Mutating an antibody Fv against a Bacillota spore coat protein

The target is a spore coat protein from Bacillota.

Target sequence (residues written without a prefix): MNSKAQLTPHEMLELHEIIRSEALCSKKIQTTLAIVDDPDLRSFMQLSLQSKKDTLTQYQALYNQVTQQQ

Starting Fv (heavy chain H: and light chain L:, each numbered sequentially): VH: EVQLQQSGAELVRPGALVKLSCKASGFTFTLHAMHWVKQRPEQGLELIGWINPGNGNTIYDPKFQDKASITADTSSNTAYLQLSSLTSEDTAVYYCARSWVFALDYWGQGTTLTVSS VL: DIKMTQSPSSMSASLGESVTITCKASRDVDIELSWYQQKPWKSPKTLIYYAEILQDGVPSRFSGSGSGQDYSLTISSLESDDTATYYCLQSYGNPATFGSGTKLELK

Predicted structure:
């Protein structure tokens, strides 16, 4: 059984805060990339940014699924 | 690389039924809600509803509940908006838009629907 | 439905000025609010999501703020390219709802 299909109000607030925190972090990485010149550090930060965007996409999909079932 | 390509302009008679399409590319279609937005000439934006393509579930603004039907075909990565019992009030541009992080981050080019006798 | 009261409905401003557009929601929308720019005959363009985060490619002279029921879009150092209609959208409630729009013209 998939118990993650139904969240409590508190769990919904926590998921929302996780999404917000990840979105803010992604933007900080994006703006920092504008001033970083070291190629190894740039490469790492670009991969990290993409990983966070992918994670945000998955969190949003979960949030949509749960709120539609409301 | 993200693209939403909408079907061409439609000219239809009152009482008819029309089905508009929005083909997605450049992203995982099932992970993003797809919204349909109406804009009458020189008017604001109105949300019609949205679909979760991953499970097919839809949510509509109540004013469109009996007017609109939103579907998605995951084999062709295409969302559809069907409008029934058309009247002159349905004359508008219709946009599809992808959602990401509580916003509509990519928009189709719009489809003009004209309902005329 | 959550009603979005957007003001002003229209405004004129000069190049280089700063303007602020507001949206008030009938209920707390918990920063699930976004801002869009639309030029005539064009699709809307996303400016800001999550109340304050700039979309990629949007100039930093655009900024968003707010919480609860009250949200603002500020455009500093206005340029002629900023002539457009601006909309807010709340996505906290189902259905999501747009503000009525603010038409900005430069003098």
């Amino acid at each position: 059984m998939n118990s993650k299909a139904q969240l409590t109000p508190h769990e919904m607030l926590e998921l929302h805060e996780i999404i917000r925190s990840e979105a803010l972090c992604s933007k900080k990485i994006q703006t920092t990339l504008a001033i970083v010149d070291d190629p190894d550090l740039r490469s790492f930060m670009q991969l990290s940014l993409q990983s966070k965007k992918d994670t945000l996409t998955q969190y949003q999909a979960l949030y949509n699924q749960v709120t539609q079932q409301q | 690389e993200v693209q939403l390509q909408q079907s061409g302009a439609e000219l239809v008679r009152p009482g008819a039924l029309v089905k508009l399409s929005c083909k997605a590319s450049g992203f995982t279609f099932t992970l993003h809600a797809m919204h349909w937005v109406k804009q009458r000439p020189e008017q604001g934006l109105e949300l019609i509803g949205w679909i979760n393509p991953g499970n097919g579930n839809t949510i509509y603004d109540p004013k469109f509940q009996d007017k609109a039907s939103i579907t998605a075909d995951t084999s062709s990565n295409t969302a559809y908006l069907q409008l029934s019992s058309l009247t002159s009030e349905d004359t508008a541009v219709y946009y599809c838009a992808r959602s990401w992080v509580f916003a509509l981050d990519y928009w189709g080019q719009g489809t003009t629907l004209t309902v005329s006798s | 439905d959550i009603k979005m009261t957007q003001s002003p409905s229209s405004m004129s401003a000069s190049l280089g000025e700063s303007v602020t557009i507001t949206c008030k929601a009938s209920r707390d929308v918990d920063i699930e609010l976004s801002w869009y720019q639309q030029k005539p005959w064009k699709s809307p363009k996303t400016l800001i999501y999550y109340a304050e985060i700039l979309q990629d490619g949007v100039p930093s002279r655009f900024s968003g703020s707010g919480s609860g029921q009250d949200y603002s879009l500020t455009i500093s150092s206005l340029e002629s390219d900023d002539t457009a209609t601006y909309y807010c959208l709340q996505s906290y409630g189902n259905p999501a709802t747009f503000g009525s729009g603010t038409k900005l013209e430069l003098k």

All structures and binding effects described here come from computation, not measurement.

1. The first candidate is L:E32M, in CDR-L1, where the glutamate rests against the target's H16 and hydrogen-bonds to both H16 and Y63. The mutation is predicted to be harmless but no help, so the starting Fv remains the working design. Methionine lies against the same two rings without the hydrogen bonds, and H:N52 loses its bond to Q68. Nonpolar contact may roughly make up for the polar losses.

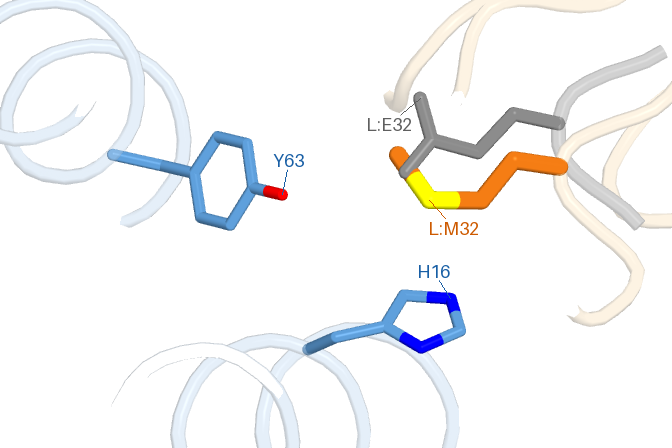
L:E32M is shown with H16 and Y63, with the old side chain in gray, the new one in orange and target residues in blue. The close-ups each come from a single predicted structure, whose polar contacts are dashed; a bond that most other predictions lack is treated as absent in the text.

2. L:L54I changes a CDR-L2 leucine that hydrogen-bonds to K27 through its backbone. The modelled interaction is about as strong as before, and leucine stays. Isoleucine makes the same bond, as is plausible for a contact that does not involve the binder's side chain.

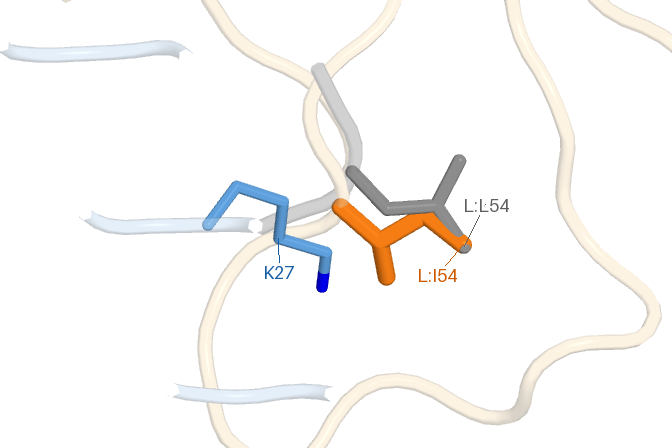
L:L54I is shown beside the target's K27.

3. In CDR-L1, L:I31Q replaces an isoleucine that leans on R20. Predicted binding hardly changes, and the mutation is set aside. Glutamine hydrogen-bonds to R20, while L:Y50 loses touch with A23. Arginine offers both a hydrocarbon stem and a polar tip, so one kind of contact may simply stand in for the other.

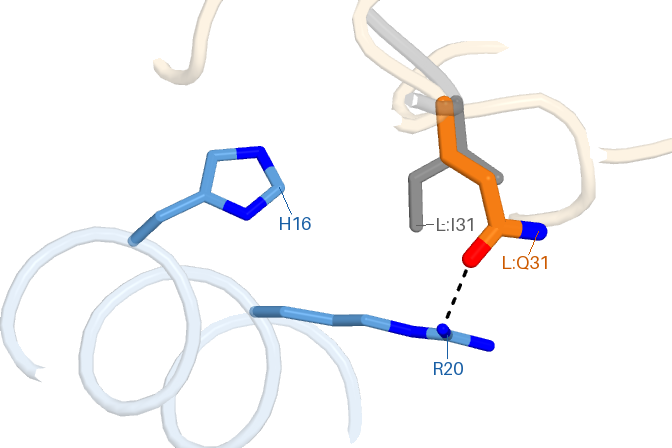
L:I31Q is shown with the target's H16 and R20.

4. L:Y50E alters a CDR-L2 tyrosine that lies across H16, I19, R20 and A23 and hydrogen-bonds to the side chain and backbone of H16. This mutation is predicted to strengthen binding greatly, and the candidate becomes the working design. Glutamate still touches and hydrogen-bonds to H16, and it engages R20 through a salt bridge and a hydrogen bond from its own backbone. Elsewhere, L:D56 gains a salt bridge with K27, while L:D30 no longer rests against H16 and L:E32 loses its bond to it. Pairing with the positive charge of R20 seems to be worth more than the ring's broad coverage.

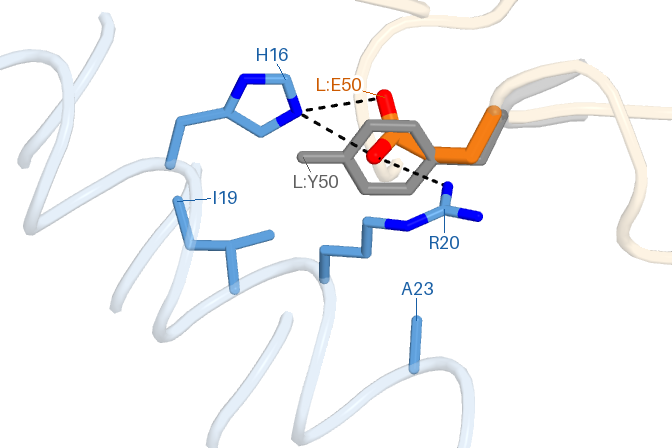
L:Y50E is shown among the target's H16, I19, R20 and A23.

5. H:N57Q lengthens a CDR-H2 asparagine that only grazes Q68 in the working design. The candidate is expected to bind about equally well and is not kept. With its extra methylene, glutamine settles against Q68, but that closer contact apparently adds little.

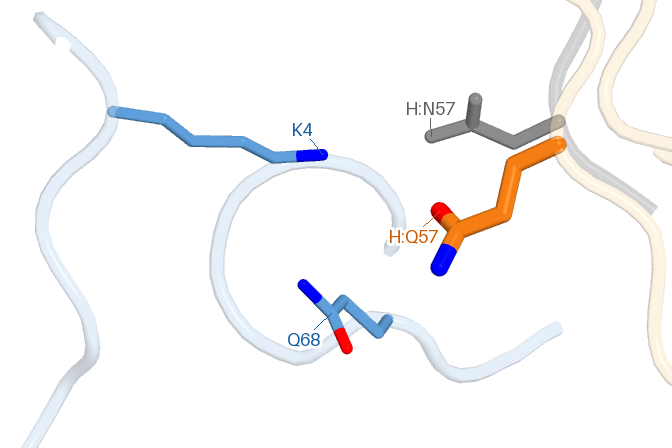
H:N57Q is shown with the target's K4 and Q68.

6. L:E50F puts phenylalanine in place of the glutamate that bonds to H16 and pairs with R20. The modelled interaction gets much weaker, so glutamate is retained. The ring covers I19, R20 and A23 but makes none of the polar contacts. The salt bridges from L:E52 to R20 and from L:D56 to K27 also disappear. L:E32 regains its bond to H16, and L:D30 pairs with R20, though it now sits near the like-charged E17. Nonpolar contact here is probably a poor substitute for the lost charge network.

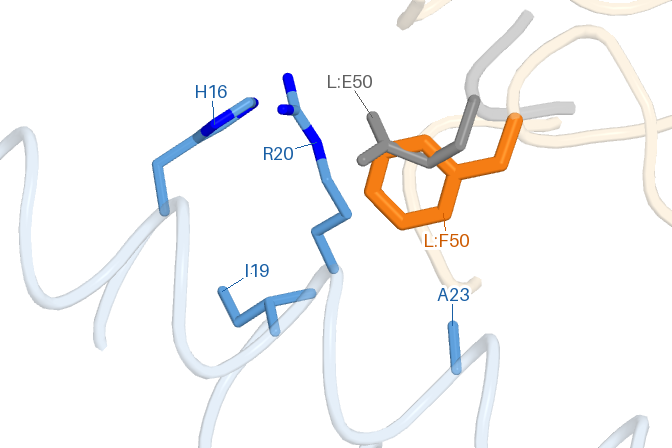
L:E50F is shown among the target's H16, I19, R20 and A23.

7. L:L54W brings a bulky side chain to the CDR-L2 position whose backbone bonds to K27. The effect on binding is predicted to be neutral, and the working design stands. Tryptophan keeps the backbone bond and leans on K27 and T31, while L:I53 loses contact with A23. With leucine, isoleucine and tryptophan faring alike, this side chain seems to matter little.

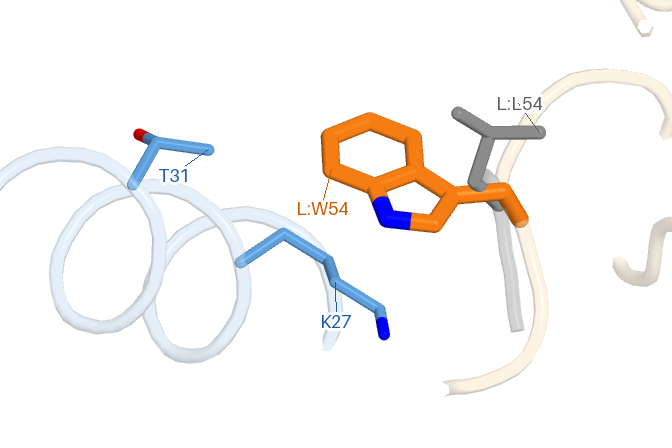
L:L54W is shown beside the target's K27 and T31.

8. In CDR-H3, H:S99F replaces a serine that just brushes N64. The candidate is expected to be a stronger binder and takes over as the working design. Phenylalanine presses against Q60, and H:F102 gives up its own side-chain contact with that residue. The ring probably fills space along the target helix that serine is too small to occupy.

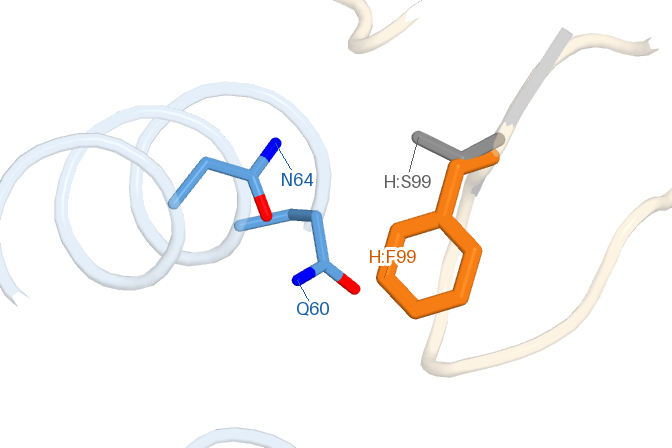
H:S99F is shown with the target's Q60 and N64.

9. This candidate combines L:I31Y/L:E32M/L:A96P. Beforehand, L:I31 scarcely reaches R20, L:E32 touches H16 and hydrogen-bonds to Y63, and L:A96 in CDR-L3 has no lasting contact with the target. Together the mutations are predicted to strengthen binding, and all three are carried forward. Tyrosine lies against R20 and methionine against H16 and Y63, while proline finds no steady partner on the target. H:F102 closes on Q60 again and L:E50 fits more snugly against R20, though L:D56 no longer rests on Q30. Better packing around H16 and R20 may explain the gain, but no single mutation can be credited. L:E32M is neutral alone in candidate 1, in a different background, and the contacts do not reveal what proline contributes.

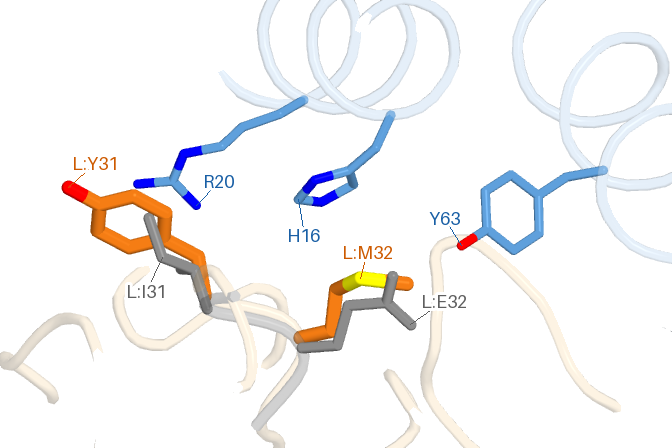
L:I31Y and L:E32M are shown with the target's H16, R20 and Y63.

10. L:E50Y restores the starting tyrosine where glutamate now touches and hydrogen-bonds to H16 and R20 and forms a salt bridge with the latter. The reversal is predicted to be very harmful and is discarded. Tyrosine bonds to H16 and lies against R20 and A23, but it cannot supply the salt bridge. H:F99 gains contact with N64 and L:D30 with H16, whereas H:W50 leaves T67, and H:N52 and H:N55 lose their bonds to Q68. Both aromatic residues fall far short of glutamate, which points to negative charge as the likely need here.

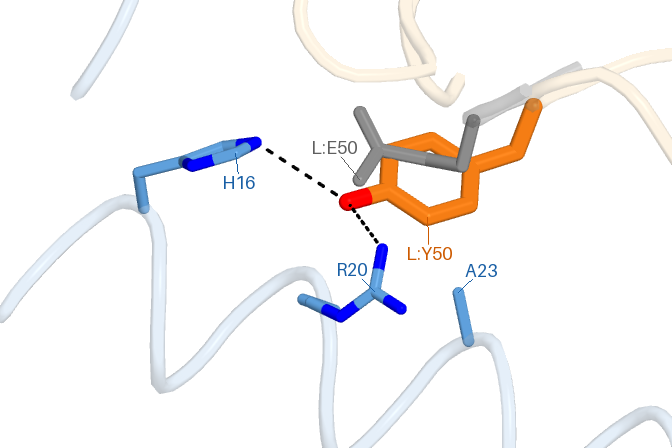
L:E50Y is shown with the target's H16, R20 and A23.

11. L:I53L moves the branch point of a CDR-L2 isoleucine nestled against A23, L24 and K27. Modelled binding stays level, and isoleucine remains. Leucine touches the same three residues, suggesting that this largely nonpolar patch accepts either shape.

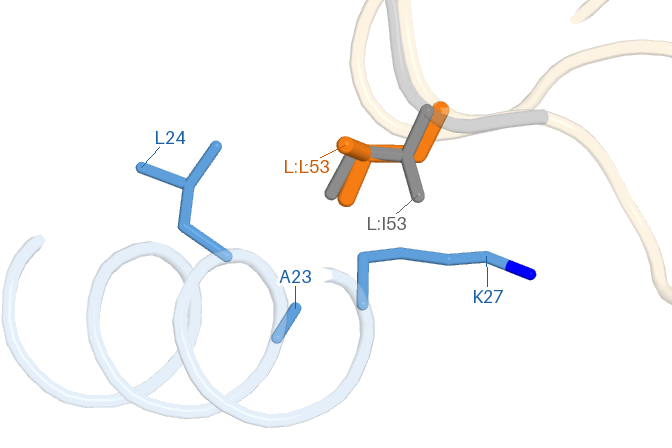
L:I53L is shown beside the target's A23, L24 and K27.

12. L:I53M swaps that same isoleucine, on A23, L24 and K27, for a longer, unbranched residue. The mutation is predicted to be neither helpful nor harmful and is not adopted. Methionine holds the patch and also reaches R20, but L:E50 sits less closely against R20 and H:N55 loses its bond to Q68. The gains and losses may cancel.

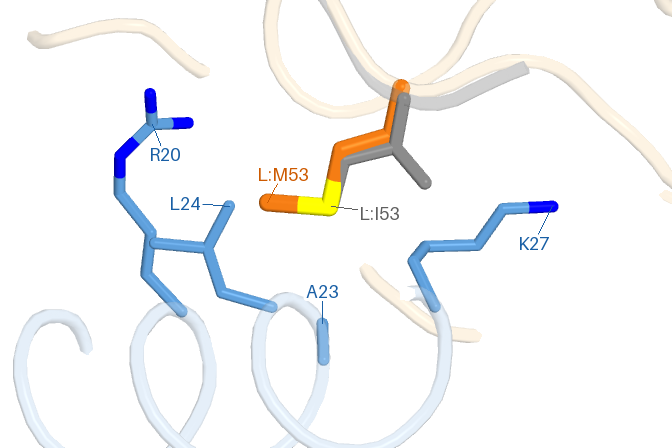
L:I53M is shown among the target's R20, A23, L24 and K27.

13. In CDR-H2, H:N52D turns an asparagine that hydrogen-bonds to Q68 into an acid. The candidate is expected to be a comparable binder, which leaves the working design unchanged. Aspartate only skims Q65 and Q68, the bond from H:N55 to Q68 is lost, and H:L31 parts from A61. That these losses cost so little suggests that the two bonds to Q68 are minor contributors.

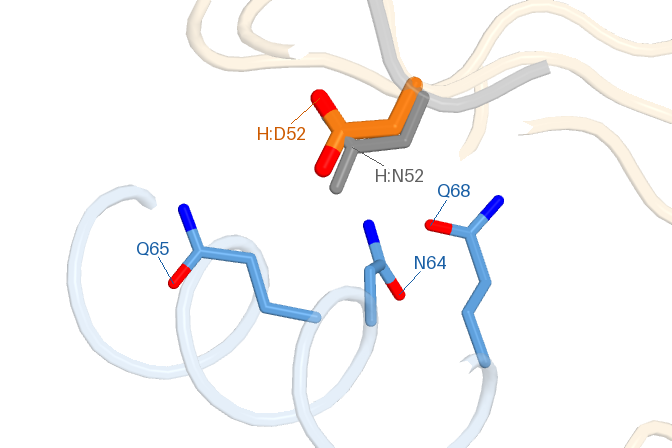
H:N52D is shown with the target's N64, Q65 and Q68.

14. L:Y31F removes the hydroxyl from the CDR-L1 tyrosine lying against R20. The modelled interaction holds steady, and tyrosine stays. Phenylalanine makes the same contact, so the hydroxyl appears dispensable.

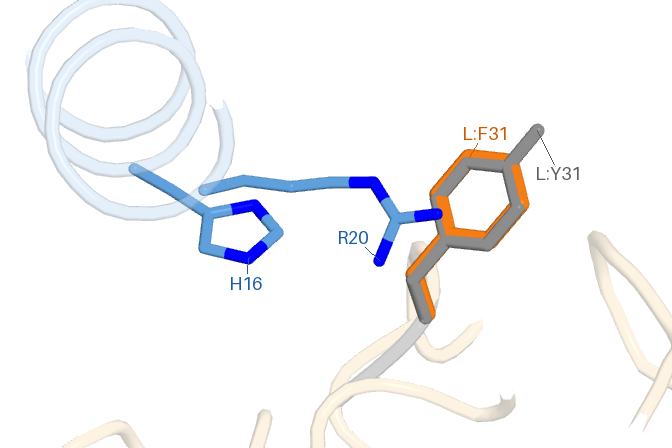
L:Y31F is shown beside the target's H16 and R20.

15. L:Y31L/L:E52D/L:L54N changes the tyrosine resting on R20, a CDR-L2 glutamate salt-bridged to R20, and the leucine whose backbone bonds to K27. The set is predicted to leave binding about where it is and is not carried forward. Each new residue keeps its predecessor's contact. L:D56 settles against Q30, while the close contacts of H:L31 with A61 and L:E50 with R20 are lost, along with the bond from H:N55 to Q68. Preserving the kind of interaction may matter more at these positions than the exact side chain, although offsetting effects cannot be excluded.

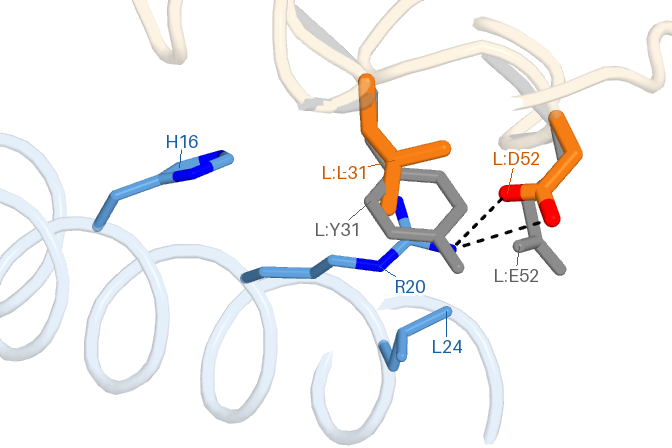
L:Y31L and L:E52D are shown with the target's H16, R20 and L24.

The best design overall is candidate 9, which carries H:S99F/L:I31Y/L:E32M/L:Y50E/L:A96P. It is expected to be a much stronger binder than the starting Fv, and its interface is modelled with confidence.

Final Fv: VH: EVQLQQSGAELVRPGALVKLSCKASGFTFTLHAMHWVKQRPEQGLELIGWINPGNGNTIYDPKFQDKASITADTSSNTAYLQLSSLTSEDTAVYYCARFWVFALDYWGQGTTLTVSS VL: DIKMTQSPSSMSASLGESVTITCKASRDVDYMLSWYQQKPWKSPKTLIYEAEILQDGVPSRFSGSGSGQDYSLTISSLESDDTATYYCLQSYGNPPTFGSGTKLELK

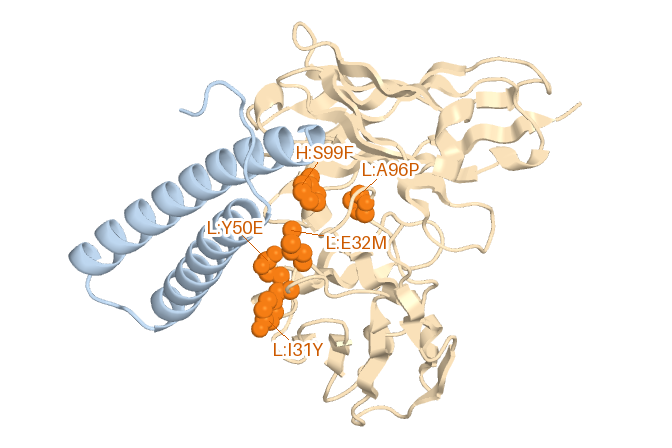
The whole final complex is shown with the target in pale blue, the binder in pale orange and the side chains that differ from the start as orange spheres.

Against this target, the predictions favor above all a negative charge facing R20. Glutamate at L:50 pairs with that arginine while hydrogen-bonding to H16, and a second acid at L:52, either glutamate or aspartate, joins it. Nearby, the favored combination has tyrosine at L:31 against R20 and methionine at L:32 against H16 and Y63, together with proline at L:96, though their separate shares are unknown. Phenylalanine serves equally at L:31, and leucine is tolerated there in combination with other mutations.

In the heavy chain, the predictions favor phenylalanine over serine at H:99, facing Q60. It extends a hydrophobic CDR-H3 run, H:W100, H:V101 and H:F102, that covers I19, L56, T57 and Y63 and makes backbone hydrogen bonds to Q60. Those three residues are never varied, so their importance is inferred from contacts alone, as is that of H:W50 against N64 and Q68 and of the salt bridge from L:D56 to K53.

Other positions are more forgiving. Isoleucine, leucine or methionine suits L:53, L:54 bonds through its backbone with every side chain tried, and the mutations at H:52 and H:57 near Q68 make little predicted difference. The thing to avoid is trading the glutamate at L:50 for an uncharged aromatic ring, which reaches other parts of the helix but gives a far weaker modelled interaction.